# Mutating a minibinder against an NlpC/P60 protein

The starting design was a minibinder of 77 residues that lay with its third, fourth and fifth strands and nearby loops against its target, an NlpC/P60 domain-containing protein from Bacillales. All structures and effects on binding described here were computed, and none was tested experimentally.

Target sequence: MQIFQKSLYIVSISLFGIFIYLSEDNLEANAEEFDFTSKELRLAAKQYLDSPYLYGGTTESGFDCSGFVNRVFLDLGIELPRTSVGLFKEGESISRDELQTGDLVFFNTSGQGVSHVGIYYGGGKFIHSQSVLGVSISNLNDKWYWGTRYIGAKRIADVKLAYNPNGTIIE

Starting binder sequence: QSIELPVPKGDKKTMIVTLKNGIRLFVKIDKIKTDEGLEYFVTLVNLNQPGAPPETKLVEPKDGKLKVTNFKRAIKQ

Structure prediction before any mutation:
Amino acid sequence: MQIFQKSLYIVSISLFGIFIYLSEDNLEANAEEFDFTSKELRLAAKQYLDSPYLYGGTTESGFDCSGFVNRVFLDLGIELPRTSVGLFKEGESISRDELQTGDLVFFNTSGQGVSHVGIYYGGGKFIHSQSVLGVSISNLNDKWYWGTRYIGAKRIADVKLAYNPNGTIIE
Amino acid sequence: QSIELPVPKGDKKTMIVTLKNGIRLFVKIDKIKTDEGLEYFVTLVNLNQPGAPPETKLVEPKDGKLKVTNFKRAIKQ
């Protein structure tokens, strides 16, 4: 947030030696820049819940994992690489403890490096298009499947988060 | 088929549910505060199919209950 400081300028109007002072105040206004809010991200992703999985798909008639990510972010005005490997090369690497709504989360489901991607939803959850179930929400750290396949996360957008009165993030 | 579950008093609740067809489900209910209020997630793990990914549903409570329907994987044998 920038504050504009207002300055006083005194302009002399010399008619018979009279001086008149003018004030110019500069108030710095600080703009908080962000791509979208956490609410906008969640709503954009949730609209596709239960869409089927389709290899190569990029629409609600069917998505693959990176096709779903592409569509959600395109709806929010951001173009991204089409593949999960390409997505993994984008943005800032994010540690598990610093995950925020909108971060991309990556998994090894093939046994050979990055093969799956989703969007961190908040609250230990991510939303993704997976085979069989299609667009669905899963637990990031579950002991049954996803927790052991997790590779890492990337932040590719500036998301305005919501906060509780005590300063913690609303998930 | 449907499963009716209690709304948890705390942030989460776990249980084992045995379906009429003999399938045993590990069930986890998470309560999460979001931008639009409370959201409830029900995670189902089919204990008769080891290695399959869990199935999670976003469920709105009605009449003090969480009714979970439309399973795609959790009830397959």
């Amino acid at each position: 947030m920038q504050i504009f400081q207002k300055s006083l300028y005194i302009v002399s109007i010399s008619l018979f030696g009279i001086f008149i002072y003018l004030s110019e105040d500069n108030l710095e206004a600080n703009a908080e820049e962000f791509d979208f809010t956490s609410k906008e991200l969640r709503l954009a992703a949730k609209q596709y819940l239960d869409s089927p999985y389709l290899y190569g798909g990029t629409t609600e008639s069917g998505f693959d994992c990176s096709g779903f990510v592409n569509r959600v972010f395109l709806d929010l005005g951001i173009e991204l690489p089409r593949t999960s490997v390409g997505l993994f090369k984008e943005g800032e690497s994010i540690s598990r403890d610093e995950l925020q709504t909108g971060d991309l989360v990556f998994f090894n489901t093939s046994g050979q490096g990055v093969s799956h991607v989703g969007i961190y939803y908040g609250g230990g959850k991510f939303i993704h298009s997976q085979s069989v179930l299609g667009v669905s929400i899963s637990n990031l750290n579950d002991k049954w499947y996803w927790g052991t396949r997790y590779i890492g996360a990337k932040r590719i957008a500036d998301v305005k988060l919501a906060y509780n009165p005590n300063g913690t993030i609303i998930e | 088929q449907s499963i009716e579950l209690p709304v948890p008093k705390g942030d989460k609740k776990t249980m084992i549910v045995t379906l009429k067809n003999g399938i045993r489900l590990f069930v986890k209910i998470d309560k999460i505060k979001t931008d639009e209020g409370l959201e409830y997630f029900v995670t189902l793990v089919n204990l008769n199919q080891p290695g399959a990914p869990p199935e999670t549903k976003l469920v709105e409570p009605k009449d003090g209950k969480l009714k979970v329907t439309n399973f795609k994987r959790a009830i397959k044998q």

In the middle of the interface, binder F41 rested on target Y121, K125 and I137, while binder D30 formed a salt bridge with that same lysine. On one side, the binder loop carrying D35 and E36 met a helical stretch of the target containing S38, K39, R42, L43 and K46. On the other, binder F26, V45, L47 and P54 gathered around target W144, and binder K72 and R73 reached the target loop at V132 and L133.

Each variant was made from, and compared with, the best design up to that point, called the current lead. Mutations always refer to the binder.

1. The first variant was E36→D + F41→D + G51→P. E36 lay against target K39 and L43, F41 covered target Y121, K125 and I137, and G51 grazed target Y145. The variant was far inferior by the score, and the starting design stayed. No reliable pose emerged. Putting a short, charged side chain on a largely nonpolar patch was a plausible cause, although the other mutations may have contributed.

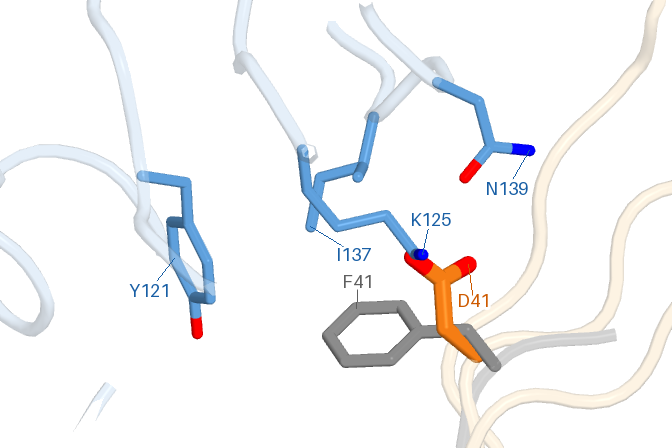
F41→D is overlaid on the earlier design's pose near target Y121, K125, I137 and N139, with the old side chain gray, the new one orange and target residues blue. Dashes in these pictures mark polar contacts in a single prediction; the text counts only contacts that most of the models share.

2. K33→Q + E36→L changed a strand lysine that hydrogen-bonded to target N164 and, backbone to backbone, to target E171, along with the loop glutamate beside target K39 and L43. The pair was predicted to stabilize the complex and became the current lead. Q33 only brushed target I170 and E171, but L36 nestled among target K39, R42, L43 and K46, and binder L58 gained contact with K46. Lysine and arginine have long hydrocarbon stems beneath their charged tips, which may explain how a leucine could suit such a basic surface.

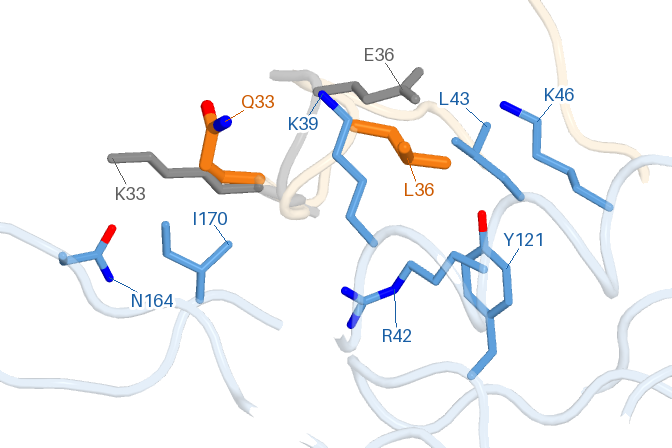
E36→L and K33→Q are shown with target K39, R42, L43, K46, Y121, N164 and I170.

3. In F26→S + T34→R, the phenylalanine had leaned on target W144 and the threonine on target R42 and E171. This variant was predicted to destabilize the complex greatly and was dropped. It could not be placed with confidence. Serine may have left the tryptophan less covered, and the new arginine may have been repelled by target R42.

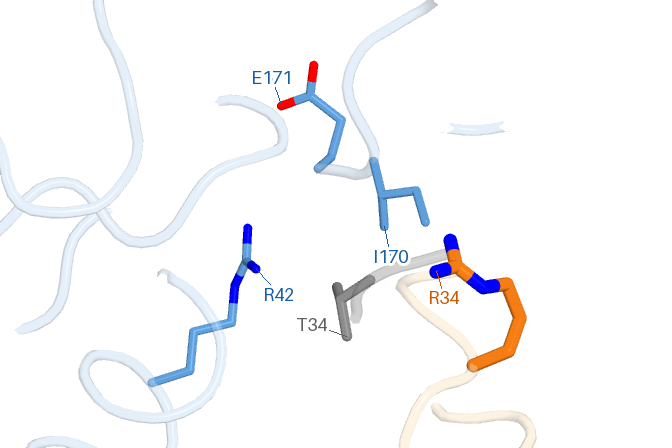
T34→R is overlaid on the earlier design's pose beside target R42, I170 and E171.

4. The single mutation I75→K altered a loop residue with no persistent target contact. By the score it was superior, and it was carried forward. The lysine made no lasting contact either, so the interface contacts did not explain the gain.

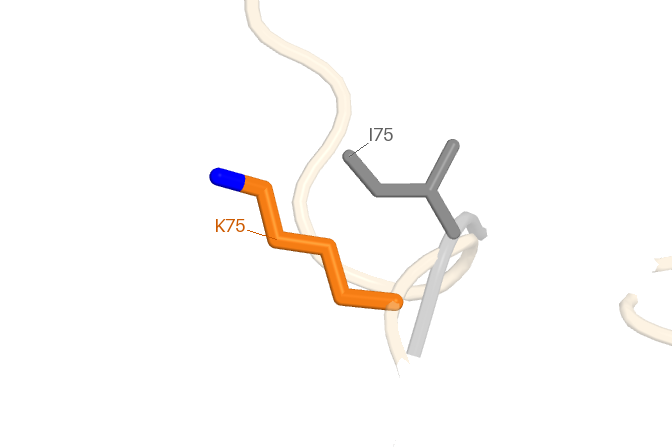
I75→K is shown with no target residue close enough to draw.

5. F41→E + P50→Y replaced the ring lying on target Y121, K125 and I137 and a loop proline at the fringe of target W144. The result was far inferior by the score and was discarded. There was no dependable pose to inspect. As with aspartate earlier, the cost of stripping water from a carboxylate at position 41 was a likely factor, though it was not tested alone.

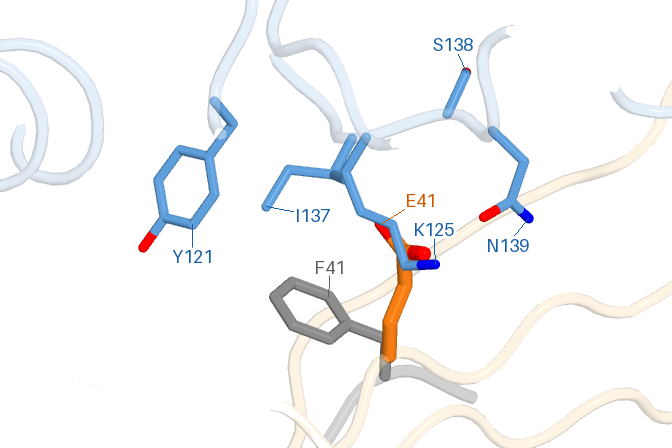
F41→E is overlaid on the earlier design's pose among target Y121, K125, I137, S138 and N139.

6. Next came Q33→H + F41→W. Q33 had only light contact with target I170 and E171, whereas F41 sat on the central patch around target Y121. A large destabilization of the complex was predicted, leaving the current lead in place. The binding pose was uncertain. Tryptophan kept the aromatic character but may have been too bulky for the site, and an effect of the histidine could not be excluded.

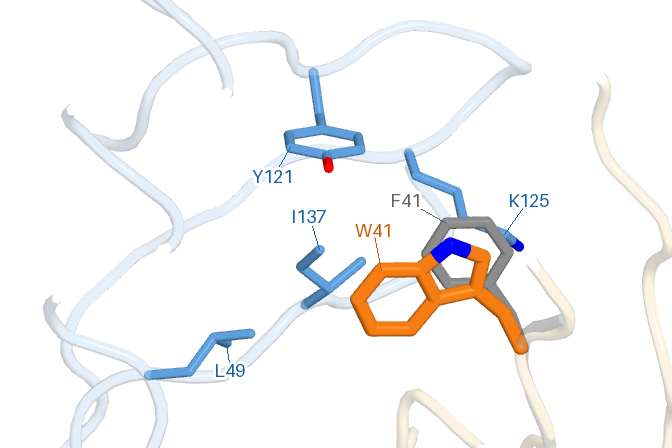
F41→W is shown with target L49, Y121, K125 and I137.

7. P53→R + R73→I involved two loops, where P53 touched target Y145 and R73 lay along target V132 and L133. The variant was inferior by the score and was not kept. R53 hydrogen-bonded to target Q130 and Y145 and pressed against V132 and Y145, while I73 had no stable contact. The new hydrogen bonds apparently did not make up for the loss at position 73, or perhaps for the loss of proline's rigidity.

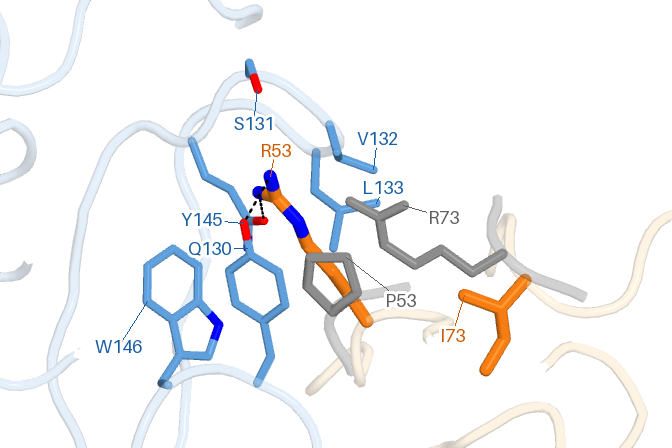
P53→R and R73→I are shown with target Q130, S131, V132, L133, Y145 and W146.

8. D35→A + L47→I changed an aspartate that hydrogen-bonded to target S38 and the backbone of K39 and formed a salt bridge with R42, plus a leucine touching target W144. Together they were predicted to destabilize the complex, and neither was retained. A35 merely rested against target K39, and I47 lost steady contact. Among other shifts, binder E39 gained a salt bridge to target R42 but let go of target Y121. Losing the aspartate's polar network probably accounted for part of the decline.

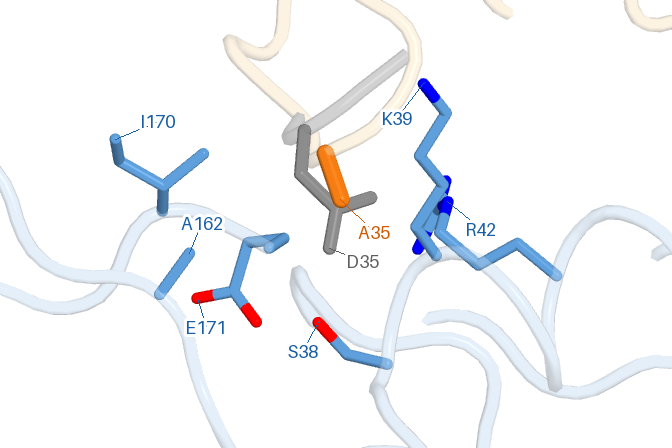
D35→A is shown with target S38, K39, R42, A162, I170 and E171.

9. D35→K + V45→R + L58→F spanned the interface: D35 engaged target S38, K39 and R42, V45 touched target W144, and L58 touched target K46. The score placed this variant far below the current lead, which stayed. No trustworthy pose was found. Reversing the charge next to target K39 and R42 could have caused repulsion, and the larger side chains at positions 45 and 58 may also have fitted poorly.

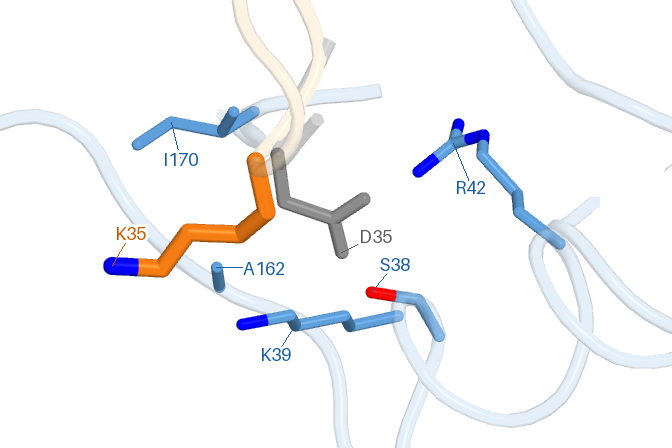
D35→K is shown with target S38, K39, R42, A162 and I170.

10. In L36→W + E55→I, the leucine had sat among target K39, R42, L43 and K46, and the glutamate against target L133. The combination was predicted to be strongly destabilizing and was set aside. W36 reached the same helix residues, but binder L58 lost target K46, and I55 scarcely reached L133. The large ring may have disturbed the neighboring packing, since touching the same residues does not guarantee an equally good fit.

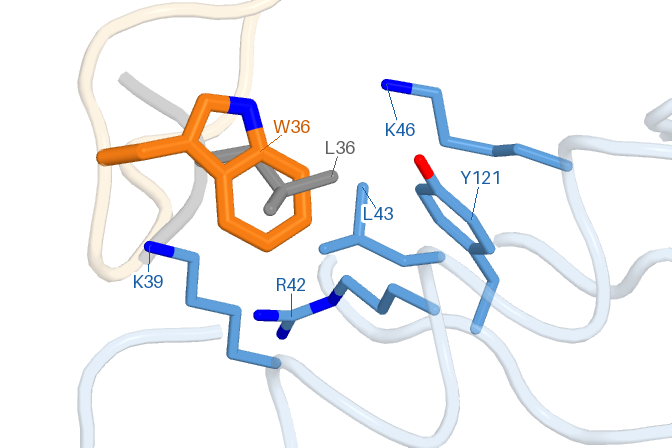
L36→W is shown with target K39, R42, L43, K46 and Y121.

11. L58→D, on the fifth strand, replaced a leucine that rested against target K46. It proved inferior by the score, so leucine stayed. D58 formed a salt bridge with K46, while binder L36 lost contact with that lysine. This isolated change suggested that nonpolar packing around the lysine was worth more than an added charge pair, perhaps because binder E39 already supplied an acidic partner.

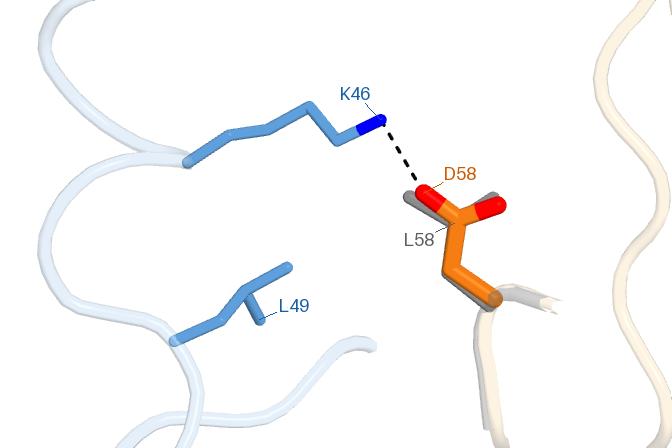
L58→D is shown with target K46 and L49.

12. K28→Q + T56→V altered a strand lysine with no regular target contact and a threonine lying on target I137. The variant was predicted to stabilize the complex and took over as the current lead. Q28 remained out of contact, and V56 touched target I137 and S138, although binder L47 lost target W144 and binder R73 lost target V132. Valine has a methyl group where threonine has a hydroxyl, which plausibly suited the target isoleucine, but its effect was not separated from that of Q28.

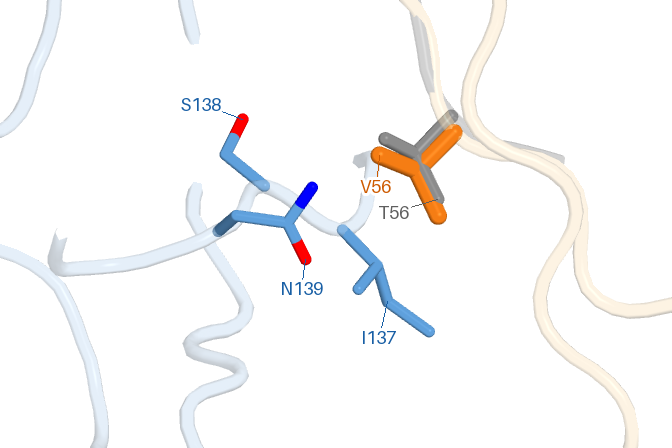
T56→V is shown with target I137, S138 and N139.

13. F41→W + P54→I changed the phenylalanine on target Y121, K125 and I137 together with a loop proline against target D142 and W144. It was far inferior by the score and went no further. W41 kept the phenylalanine's partners, but binder E39 lost its packing against target Y121. I54 retained only W144, and binder P53 shifted from target Y145 to V132 and L133. Both variants containing W41 had now fared badly, which pointed toward a size limit there without proving one.

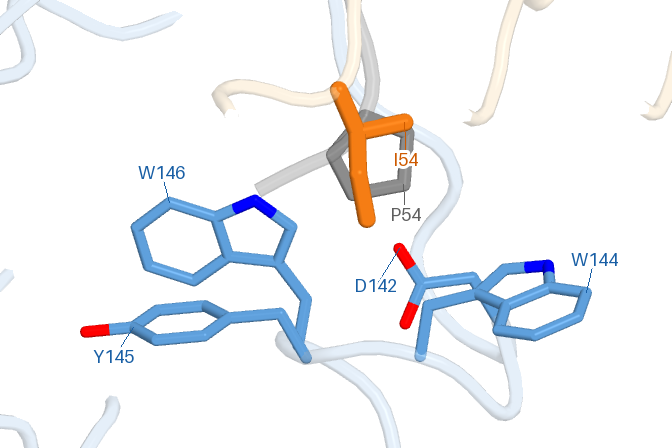
P54→I is shown with target D142, W144, Y145 and W146.

14. Q1→E + K12→Q affected the amino terminus and the second strand, at positions without steady target contact. The pair was superior by the score and was adopted. Neither new residue engaged the target. Elsewhere, binder R73 regained target V132, and binder K72 lost a hydrogen bond to that valine's backbone. These shifts offered no clear explanation.

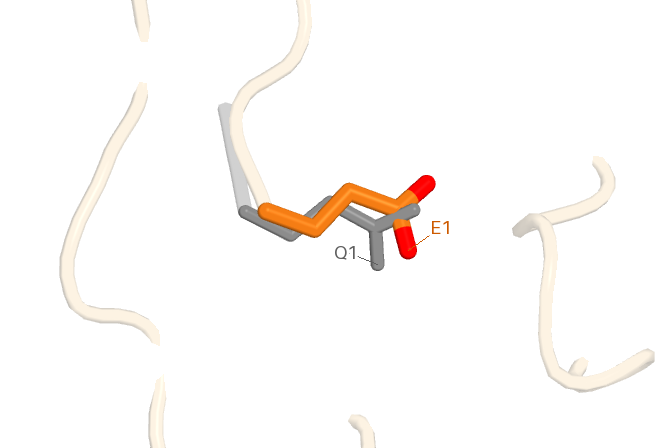
Q1→E is shown with no target residue near enough to appear.

15. In S2→A + K9→E + I32→V, only I32 had a consistent interface role, lying against target G123 and K125. The score was essentially unchanged, and the current lead was kept. The shorter V32 just skimmed target G123 and E171, while binder P53 gained target W146 and binder K72 recovered its hydrogen bond to the backbone of target V132. Small losses and gains may have canceled.

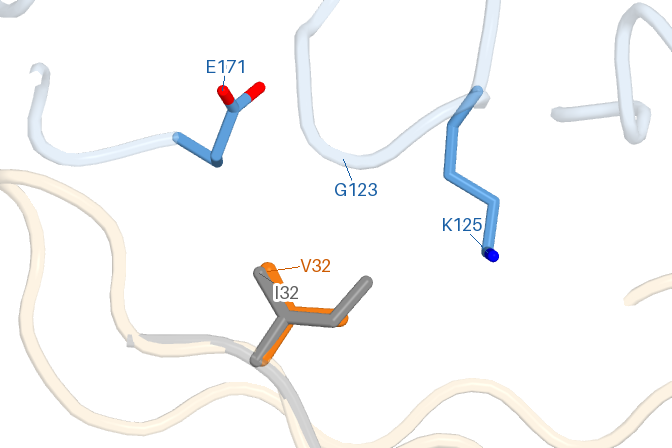
I32→V is shown with target G123, K125 and E171.

16. A52→I + K67→I + K76→E replaced a loop alanine that grazed target Y145 and two lysines without lasting target contacts. Stabilization of the complex was predicted, and all three mutations entered the current lead. I52 still only grazed Y145, and the other two stayed out of contact, but binder P53 now touched target W146. A subtle loop adjustment or the lower positive charge might have helped, though the contacts did not settle the cause.

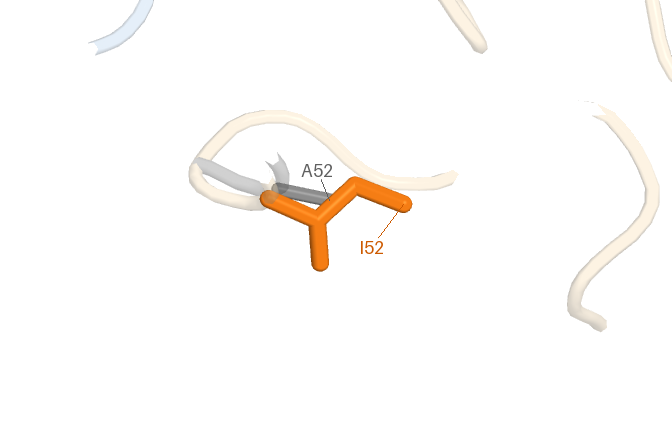
A52→I is shown with no target residue within drawing range.

17. L36→D + E55→Q + R73→F changed the leucine on the target helix, the glutamate beside target L133 and the arginine along target V132 and L133. This variant was far inferior by the score and was rejected. D36 formed salt bridges with target K39 and K46, and Q55 kept L133, but F73 made no steady contact. Binder P53, L58 and K72 also lost target W146, K46 and L133, respectively. Once again, new salt bridges seemed a poor exchange for packing.

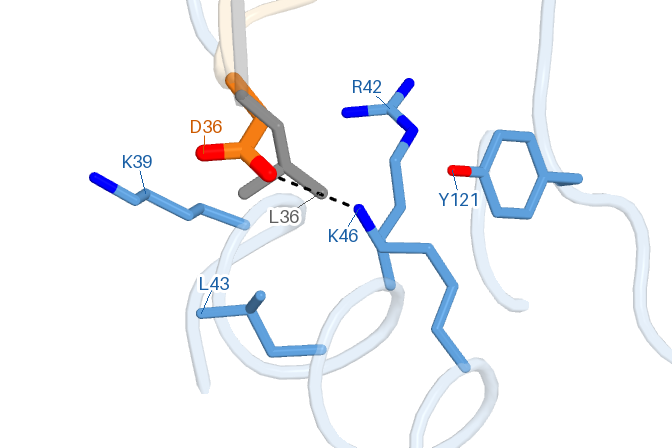
L36→D is shown with target K39, R42, L43, K46 and Y121.

18. L36→E + I52→A restored two starting residues, replacing the leucine among target K39, R42, L43 and K46 and the isoleucine at the edge of target Y145. The reversal was predicted to destabilize the complex, so the current lead stood. E36 touched target K39 and L43 and formed a salt bridge with K46, but binder L58 lost that lysine. Because A52 brushed Y145 much as isoleucine had, position 36 was the likelier cause.

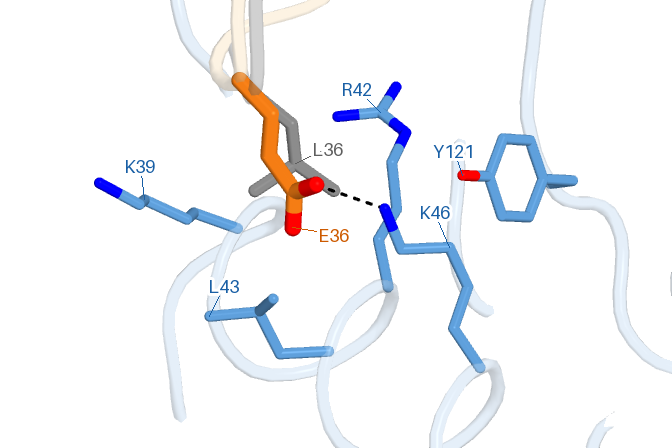
L36→E is shown with target K39, R42, L43, K46 and Y121.

The best design overall was variant 16, which carried Q1→E + K12→Q + K28→Q + K33→Q + E36→L + A52→I + T56→V + K67→I + I75→K + K76→E. It was far superior to the starting design by the score, and its interface was predicted with confidence.

Final binder sequence: ESIELPVPKGDQKTMIVTLKNGIRLFVQIDKIQTDLGLEYFVTLVNLNQPGIPPEVKLVEPKDGKLIVTNFKRAKEQ

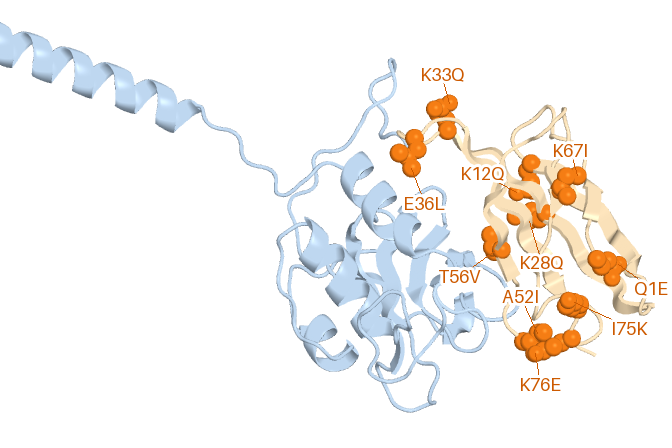
The whole final complex is shown with the target pale blue, the binder pale orange and the side chains that differ from the start as orange spheres.

At the center of this target's site, the predictions favored a phenylalanine at binder position 41, lying on target Y121, K125 and I137. Every variant with an acid or tryptophan there was far inferior, although each included other mutations. Around it, the best design had a small nonpolar V56 on target I137, I32 and an acidic D30 against target K125, and T43 hydrogen-bonded to target N139.

Along the basic target helix, the predictions favored acids in some places and leucines in others. Binder D35 and E39 paired with target R42 and K46 and also made hydrogen bonds, while binder L36 and L58 supplied nonpolar packing. Variants that traded either leucine for an acid lost ground even when salt bridges formed, as did those that put aromatic rings there or replaced D35.

At the other end, the favored design kept nonpolar F26, V45, P53 and P54 against the target's aromatic W144, Y145 and W146, with the long side chains of E55, K72 and R73 along the target loop at V132 and L133. The predictions argued against polar replacements at binder positions 26, 45 and 53 and hydrophobic ones at 73, though only through combined mutations. Some gains came from positions outside the interface, and the modeled contacts gave no rule for those.